The target was the flagellar protein FliT from Cerasibacillus.

Target sequence: MQAVQVVYELTLDMLHLLQKRQHIERHDVIEQLTHFIEEREQVLRKLSPPYSQDELKIGQKIISLNKLIEQEMYALFTELKQDMKQTKRQRKSTHSYVNPYRSVQTNDGMFMDQKK

Starting nanobody, numbered sequentially along the chain: QVQLQESGGGLVQAGGSLRLSCAASGRTIGIRRMGWFRQAPGKEREFVATISVYSGTTYYTDSVKGRFTISRDNAKNTVYLQMNSLKPDDTAVYYCAAATSYSRDPDEPDAYDYWGQGTQVTVSS

The two are predicted to dock like this:
Amino acid sequence: MQAVQVVYELTLDMLHLLQKRQHIERHDVIEQLTHFIEEREQVLRKLSPPYSQDELKIGQKIISLNKLIEQEMYALFTELKQDMKQTKRQRKSTHSYVNPYRSVQTNDGMFMDQKK
Amino acid sequence: QVQLQESGGGLVQAGGSLRLSCAASGRTIGIRRMGWFRQAPGKEREFVATISVYSGTTYYTDSVKGRFTISRDNAKNTVYLQMNSLKPDDTAVYYCAAATSYSRDPDEPDAYDYWGQGTQVTVSS
């Protein structure tokens, strides 16, 4: 399977996990989201230019899905903040989602690993 | 940590239909794909179909496209294989499988970490 197709599948799964989060325990959502992010970063390291027309087309779908994921992540973190205000007992271990593809969008419409 | 249990196999005449079920139990939250493989006597285990748990994206081997449909009940952690227009060549033991990562191709058996015990499907002429 082509690496860009794997990134697309992971990105779809991340979005749908987030969209269905009300049916899943909060800590399980966070755990799976972390695993998706890590797995996606590993597959991204396999992508390099030049990109084929098919890769660019799939990459544009990934960019669109990432925008929706960012919206859902914002909603999730807002919900976590509200839950913490209500209970006041849990805190401390939250990390912001970092979209590893933001810096790639301006060139070929393609993604690359930007961890550094 | 994940147990898979198939059901719904049996004997059916050519042209008939069967619906297989696979229930997952245990720590199922980490499952990324659930799918079906089959093994006919004297042959290697072959890929049939798989579905991505969260997105519902499906893949099928060419010989079953248009005849088989894989689906999932999100609430029950159960995957189904609706098999229509069955042929004698579809006779095999059907195995449910679950993958916990996308690191390998979905049509390869080694992409799957958990396996059921199989259910027999026999299609008579």
């Amino acid at each position: 399977m082509q690496a860009v197709q794997v990134v697309y599948e992971l990105t779809l799964d991340m979005l749908h996990l987030l969209q269905k989060r009300q049916h899943i325990e909060r800590h399980d959502v966070i755990e799976q989201l972390t695993h998706f992010i890590e797995e996606r970063e590993q597959v991204l390291r396999k992508l390099s230019p030049p990109y084929s027309q098919d890769e660019l087309k799939i990459g544009q779908k990934i960019i669109s899905l990432n925008k929706l994921i960012e919206q859902e992540m914002y909603a999730l973190f807002t919900e976590l903040k509200q839950d913490m205000k209500q209970t006041k007992r849990q805190r401390k271990s939250t990390h912001s989602y970092v979209n590893p593809y933001r810096s790639v969008q301006t060139n070929d419409g393609m993604f690359m690993d930007q961890k550094k | 940590q994940v147990q898979l249990q198939e059901s719904g196999g049996g004997l059916v005449q050519a042209g008939g239909s069967l619906r297989l079920s696979c229930a997952a139990s245990g720590r199922t939250i980490g499952i990324r794909r659930m799918g079906w493989f089959r093994q006919a006597p004297g042959k290697e285990r072959e890929f049939v179909a798989t579905i991505s748990v969260y997105s519902g994206t499906t893949y099928y081997t060419d010989s079953v496209k248009g005849r088989f449909t894989i689906s999932r009940d999100n609430a029950k952690n159960t995957v189904y294989l609706q098999m229509n227009s069955l042929k004698p060549d579809d006779t095999a033991v059907y195995y449910c499988a679950a993958a916990t990562s996308y690191s390998r191709d979905p049509d390869e058996p080694d992409a799957y970490d958990y396996w059921g015990q199989g259910t027999q499907v026999t299609v008579s002429s």

Every structure here was computed, and every binding outcome was inferred from those structures rather than measured.

Variant R32P+S101Y brought a loss of predicted affinity relative to the starting design. Binder R32, in CDR1, had rested against target F36 and formed a salt bridge with E39, while binder S101, in CDR3, only grazed that glutamate. The variant could not be placed reliably on FliT. Proline may have distorted its loop, or tyrosine may have crowded E39.

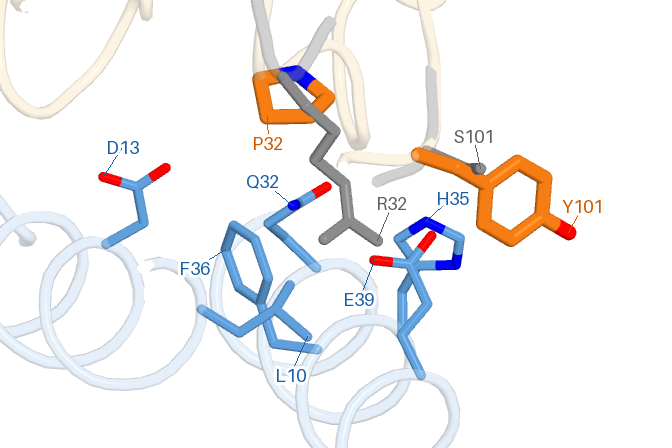
R32P+S101Y near target Q32, H35, F36 and E39, with old side chains gray, new ones orange and target residues blue. The close-ups each come from a single predicted structure, whose polar contacts are dashed; the text counts only contacts that most of the models share.

When I29V+S101Y was introduced, the modelled complex was weaker. Binder I29 had lain against target D28 and Q32, and valine offered one carbon less with which to reach them. Again no dependable binding geometry emerged. The shared S101Y cast suspicion on a large ring at that position, although it was never tested alone.

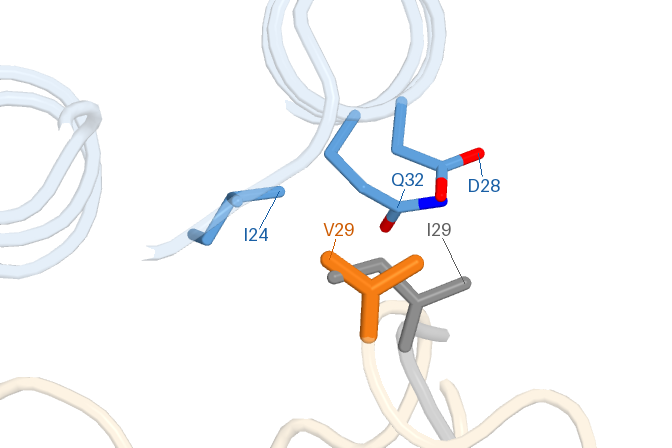
The I29V substitution beside target I24, D28 and Q32.

Putting S103L into the binder raised its predicted affinity, and this variant became the best design so far. The CDR3 serine had scarcely reached target E39, whereas leucine lay against both E39 and Q42. Glutamate and glutamine carry methylene groups beneath their polar tips, and covering these with a nonpolar side chain probably supplied the gain.

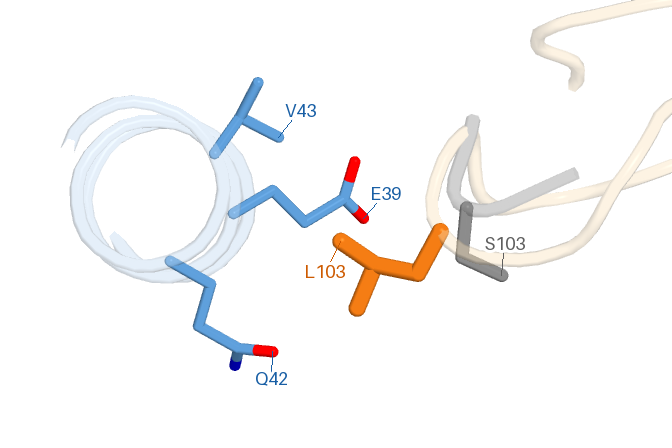
S103L beside target E39, Q42 and V43.

Variant Y59S+Y102E showed a large loss of predicted affinity. Binder Y59, in CDR2, had touched target M1, while binder Y102 had spread across target V6, E9, L10 and D13 and hydrogen-bonded to D13. The new complex was too uncertain to assign contacts. Two aromatic surfaces were gone, however, and a glutamate among the target's acidic residues would be expected to meet repulsion.

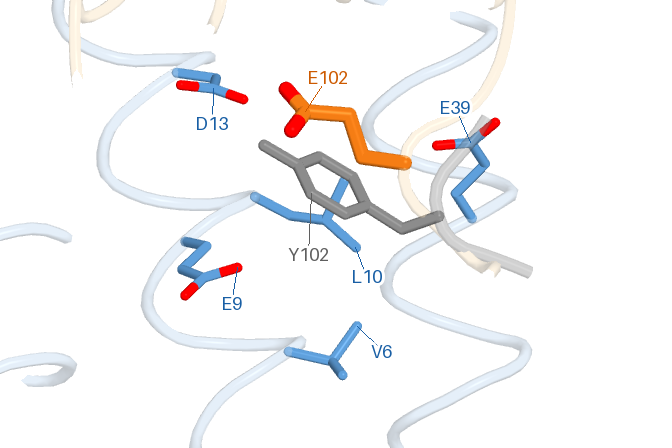
The Y102E substitution among target V6, E9, L10, D13 and E39.

With R32V+D105P introduced, the predicted complex was tighter, and both substitutions were kept. Binder V32 preserved the contact with target F36 but gave up the salt bridge to E39. Binder S101 now hydrogen-bonded to E39, and T100 made a backbone hydrogen bond to target H35, although I29 left target Q32. Position 105 made no lasting contact before or after. Valine may have let CDR3 settle closer, or proline may have stiffened that loop; their contributions were not separated.

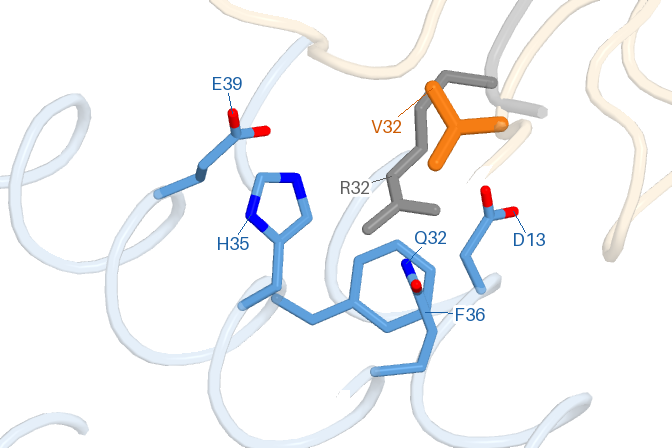
The R32V substitution near target Q32, H35, F36 and E39.

Placing I29V+Y59F in the binder lowered its predicted affinity. Binder I29 had reached target I24 and D28, but valine reached only D28. Binder Y59 had leaned on target E9 and hydrogen-bonded to it, whereas phenylalanine, lacking the hydroxyl, held no persistent contact. Each small deletion thus removed an interaction, and either could have accounted for the decline.

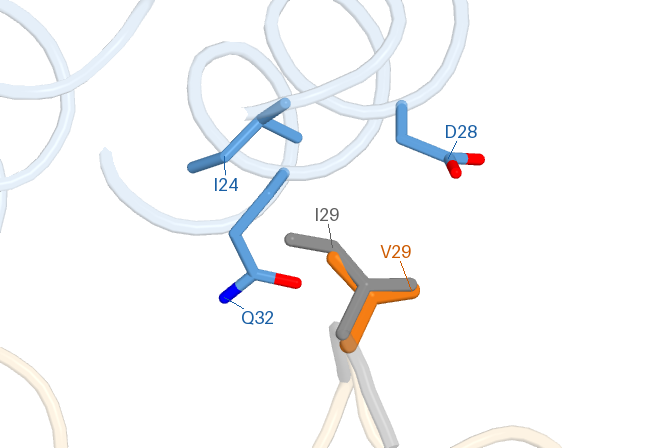
The I29V substitution with target I24, D28 and Q32.

Variant G30Q+R33H gave a loss in computed affinity. Binder position 30 stayed at the fringe of target Q32 despite its new side chain. Binder R33 had formed a salt bridge with target E9, which the shorter, mostly uncharged histidine hardly reached. Elsewhere, binder I29 regained target Q32, but S55 and Y102 lost their close fit against target L12 and D13, respectively. The broken ion pair was a plausible cause, though replacing a flexible glycine may also have mattered.

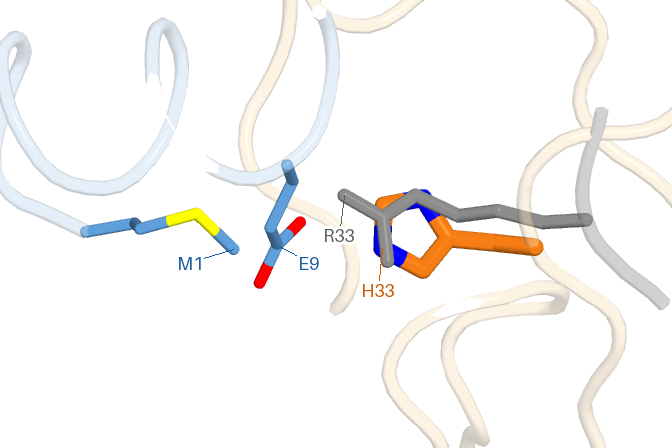
The R33H substitution near target M1 and E9.

When V32K+P105D was introduced, the complex was predicted to be weaker. Binder K32 still lay against target F36 and added a hydrogen bond to target Q32, while binder position 105 remained without a stable partner. The contacts therefore did not explain the loss. Removing proline may have loosened CDR3, or lysine may have paid more to shed water than its new bond returned.

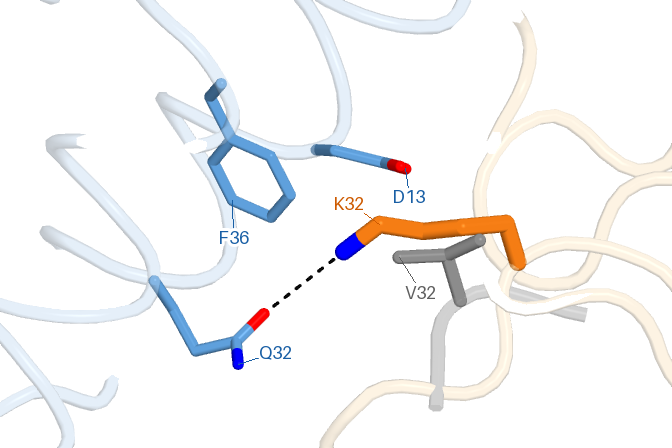
The V32K substitution near target D13, Q32 and F36.

With S52L+Y54W in the binder, predicted affinity held about level, and the pair was not adopted. Binder L52 pressed against target E9 and D13, which serine had only skimmed. Binder W54 kept the tyrosine's contacts with target D13, L17 and F36 and extended to K20 and I24, with a backbone hydrogen bond to K20. Binder S55 also gained target H16, and Y59 bonded to target Q5. In exchange, binder I29 and V32 lost target I24 and F36, suggesting that the enlarged CDR2 took surface at the expense of CDR1.

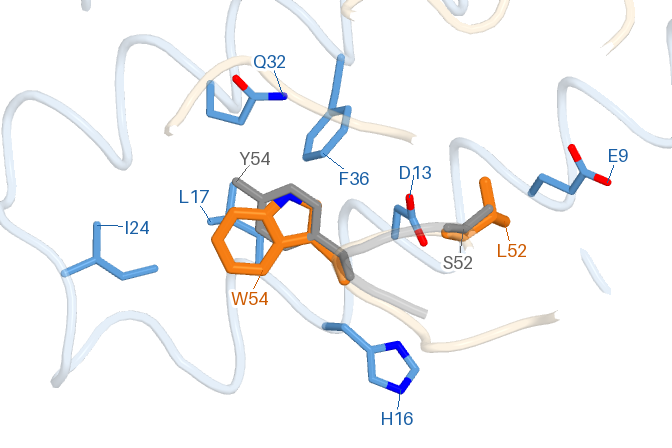
S52L+Y54W among target E9, D13, H16, L17, I24 and F36.

Variant Y59I+L103I lost predicted affinity. Isoleucine at binder position 59 could not reproduce the tyrosine's hydrogen bond to target E9 and made only glancing contact. Binder I103 met target E39 and Q42, as leucine had. The contacts pointed toward position 59, consistent with the earlier variants that replaced this tyrosine, but a cost from the altered branching at 103 could not be excluded.

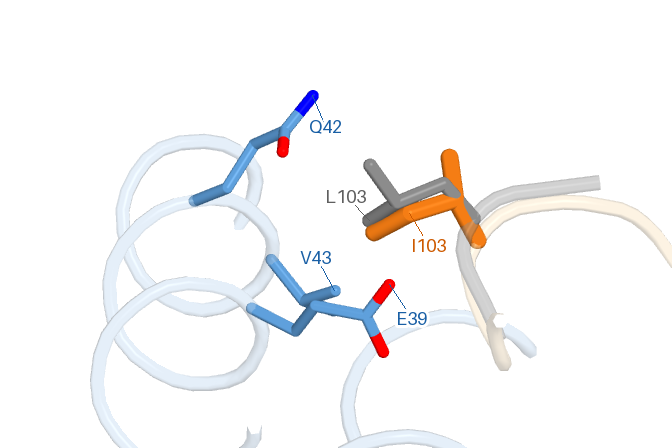
The L103I substitution beside target E39, Q42 and V43.

Once R27N+S101K was introduced, the modelled complex was much weaker. Binder R27 had formed salt bridges with target D28 and E31, and the short, neutral asparagine engaged neither. Binder K101 lay against target E39 without forming a salt bridge, and the serine's hydrogen bond was lost. Binder Y102 gained packing against E39, while I29 lost target I24. An opposite charge beside E39 apparently could not compensate for the loss of well-aligned polar bonds.

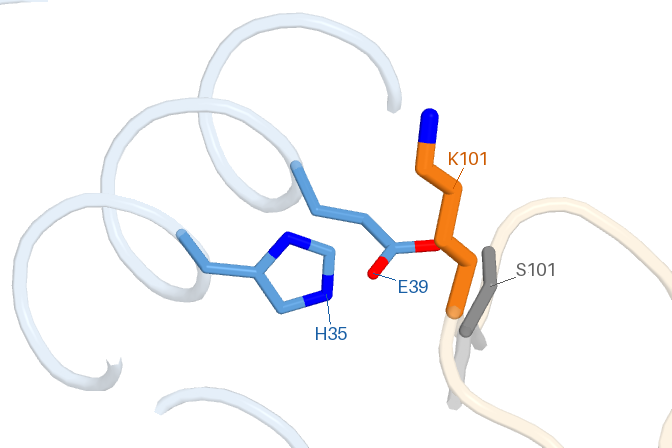
The S101K substitution beside target H35 and E39.

Putting V32M+R33K into the binder made predicted affinity fall sharply. Binder V32 had touched target F36, and R33 had paired with target E9. Although the substitutions preserved nonpolar character and positive charge, no trustworthy arrangement of the complex was found. Shape may have been decisive, since methionine is longer than valine and lysine lacks arginine's broad, planar array of hydrogen-bond donors.

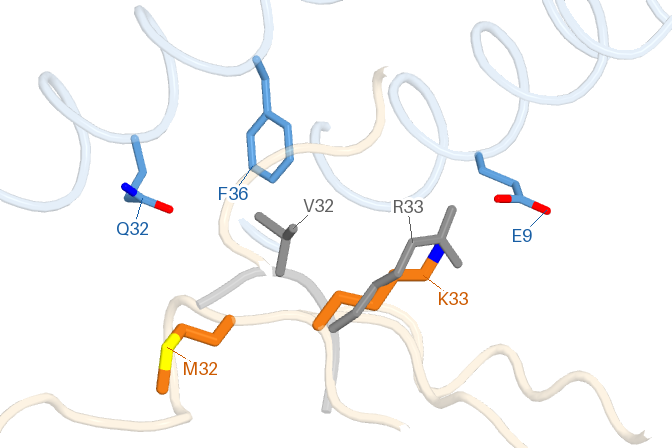
V32M+R33K near target E9, Q32 and F36.

Variant Y54G produced a loss of predicted affinity. The binder's ring had covered target D13, L17 and F36, whereas glycine offered only a backbone hydrogen bond to D13. Binder S55 also lost target L12, and Y59 lost its bond to target E9, though I29 picked up target Q32. This single substitution suggested that the ring both covered a partly nonpolar patch and held the rest of CDR2 in position.

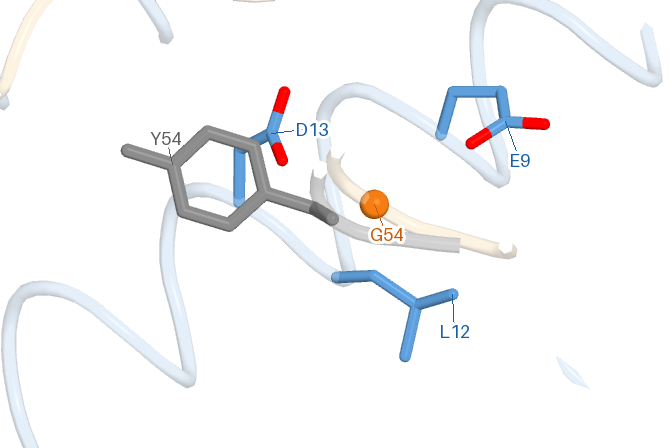
Y54G near target E9, L12 and D13, with the old binder superimposed on the new pose.

When T57V+R104K was introduced, the predicted complex was tighter, making this the best design so far. Binder V57, like the threonine, merely brushed target E9 and L12, and neither arginine nor lysine at binder position 104 engaged FliT consistently. The contacts offered no explanation for the gain, and neither substitution could be credited alone.

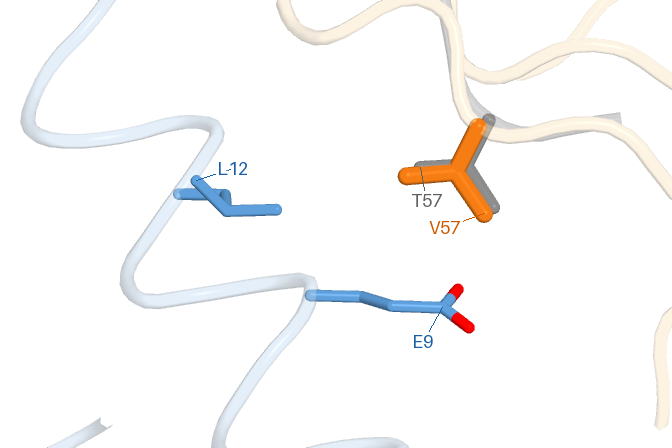
The T57V substitution near target E9 and L12.

With R27D+S101L placed in the binder, computed affinity dropped steeply. Binder R27 had bridged target D28 and E31, and binder S101 had hydrogen-bonded to target E39. The variant had no well-defined placement, but aspartate would be expected to repel the acidic pair, and leucine's side chain could not donate a hydrogen bond. As before, changing these two positions together was very costly, with the share of each unresolved.

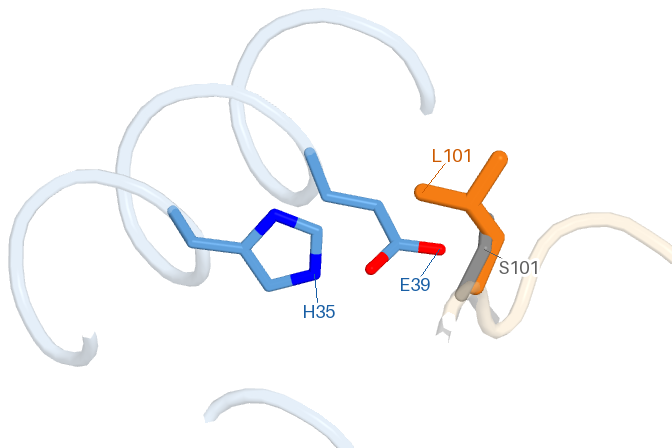
The S101L substitution beside target H35 and E39.

Variant Y102H+L103F suffered a large loss of predicted affinity. Binder H102 still touched target L10 and hydrogen-bonded to D13, but lost the tyrosine's snug fit against D13 and its backbone bond to E39. Binder F103 kept target E39 and exchanged Q42 for V43. The hydrogen bonds from binder T100 and S101 to target H35 and E39 also disappeared, suggesting that this whole stretch of CDR3 had been unseated.

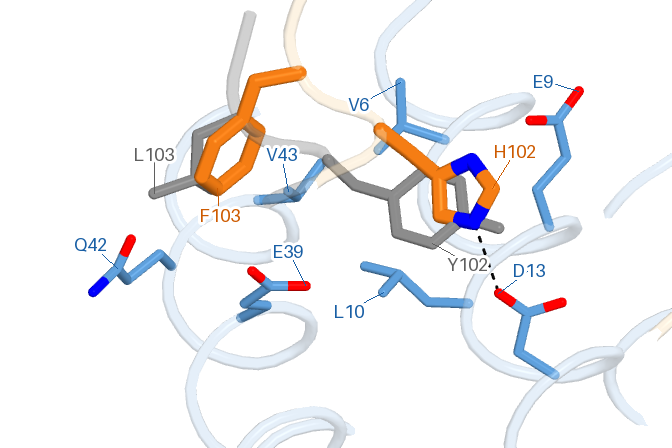
Y102H+L103F among target L10, D13, E39, Q42 and V43.

When Y102S was introduced alone, the modelled complex was far weaker. The binder's serine retained contact with target L10 and the backbone hydrogen bond to E39, but neither rested against D13 nor bonded to it. Backbone anchoring thus seemed insufficient without the ring, which supplied surface and carried a hydroxyl out to the aspartate.

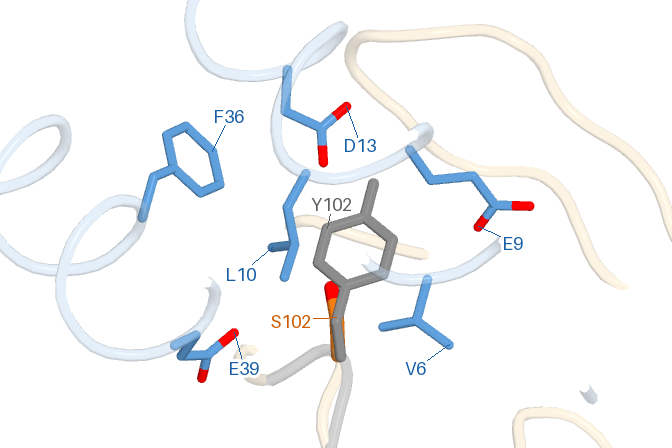
Y102S among target V6, E9, L10, D13, F36 and E39.

Putting M34V into the binder left predicted affinity essentially unchanged, and the substitution was not retained. Neither methionine nor valine at this CDR1 position made sustained contact with FliT, consistent with a side chain lying outside the interface.

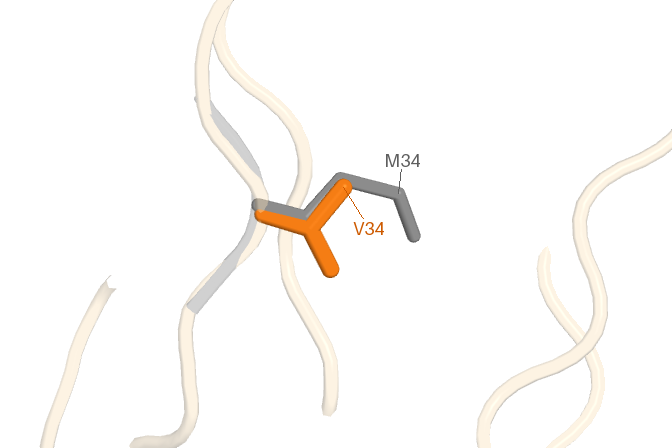
M34V in the binder, with no target residue near enough to be drawn.

The best design overall carried R32V+T57V+S103L+R104K+D105P. It was predicted to bind far better than the starting nanobody, although confidence in its modelled interface was only moderate.

Final sequence: QVQLQESGGGLVQAGGSLRLSCAASGRTIGIVRMGWFRQAPGKEREFVATISVYSGVTYYTDSVKGRFTISRDNAKNTVYLQMNSLKPDDTAVYYCAAATSYLKPPDEPDAYDYWGQGTQVTVSS

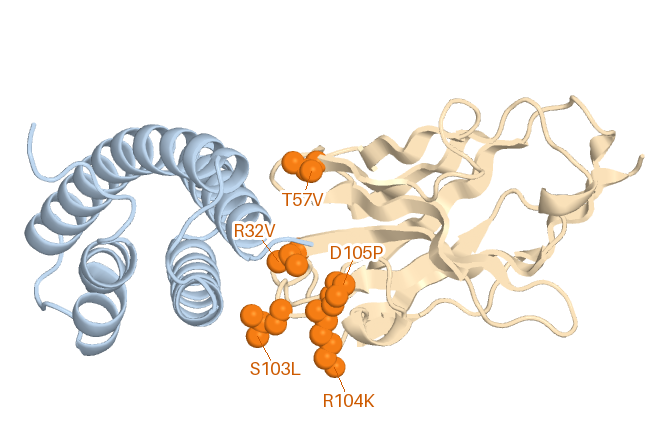
The final complex, with the target pale blue, the binder pale orange and side chains that differ from the start shown as orange spheres.

Taken together, the predictions favored a binder that met FliT's acidic helices with well-placed arginines and hydroxyl groups while covering the nonpolar surface between the charges. In CDR1, this meant R27 against target D28 and E31, R33 against target E9, and the branched hydrocarbons of I29 and V32 against target I24 and F36. In CDR2, it meant an aromatic ring at 54 over target D13, L17 and F36, with S55 bonding to target D13 and Y59 to target Q5 and E9. In CDR3, it meant a backbone bond between T100 and target H35, a small hydrogen-bond donor at 101 for target E39, tyrosine at 102 for target L10 and D13, and leucine at 103 along target E39 and Q42. Binder V57, K104 and P105 accompanied predicted gains without clear contacts of their own.

The evidence was most direct at binder positions 54, 102 and 103, where single substitutions changed the outcome. The predictions disfavored stripping the rings from 54 or 102 and, less certainly because the changes came in pairs, replacing R27, R33 or Y59, shortening I29, enlarging S101, or setting acidic side chains against the target's carboxylates.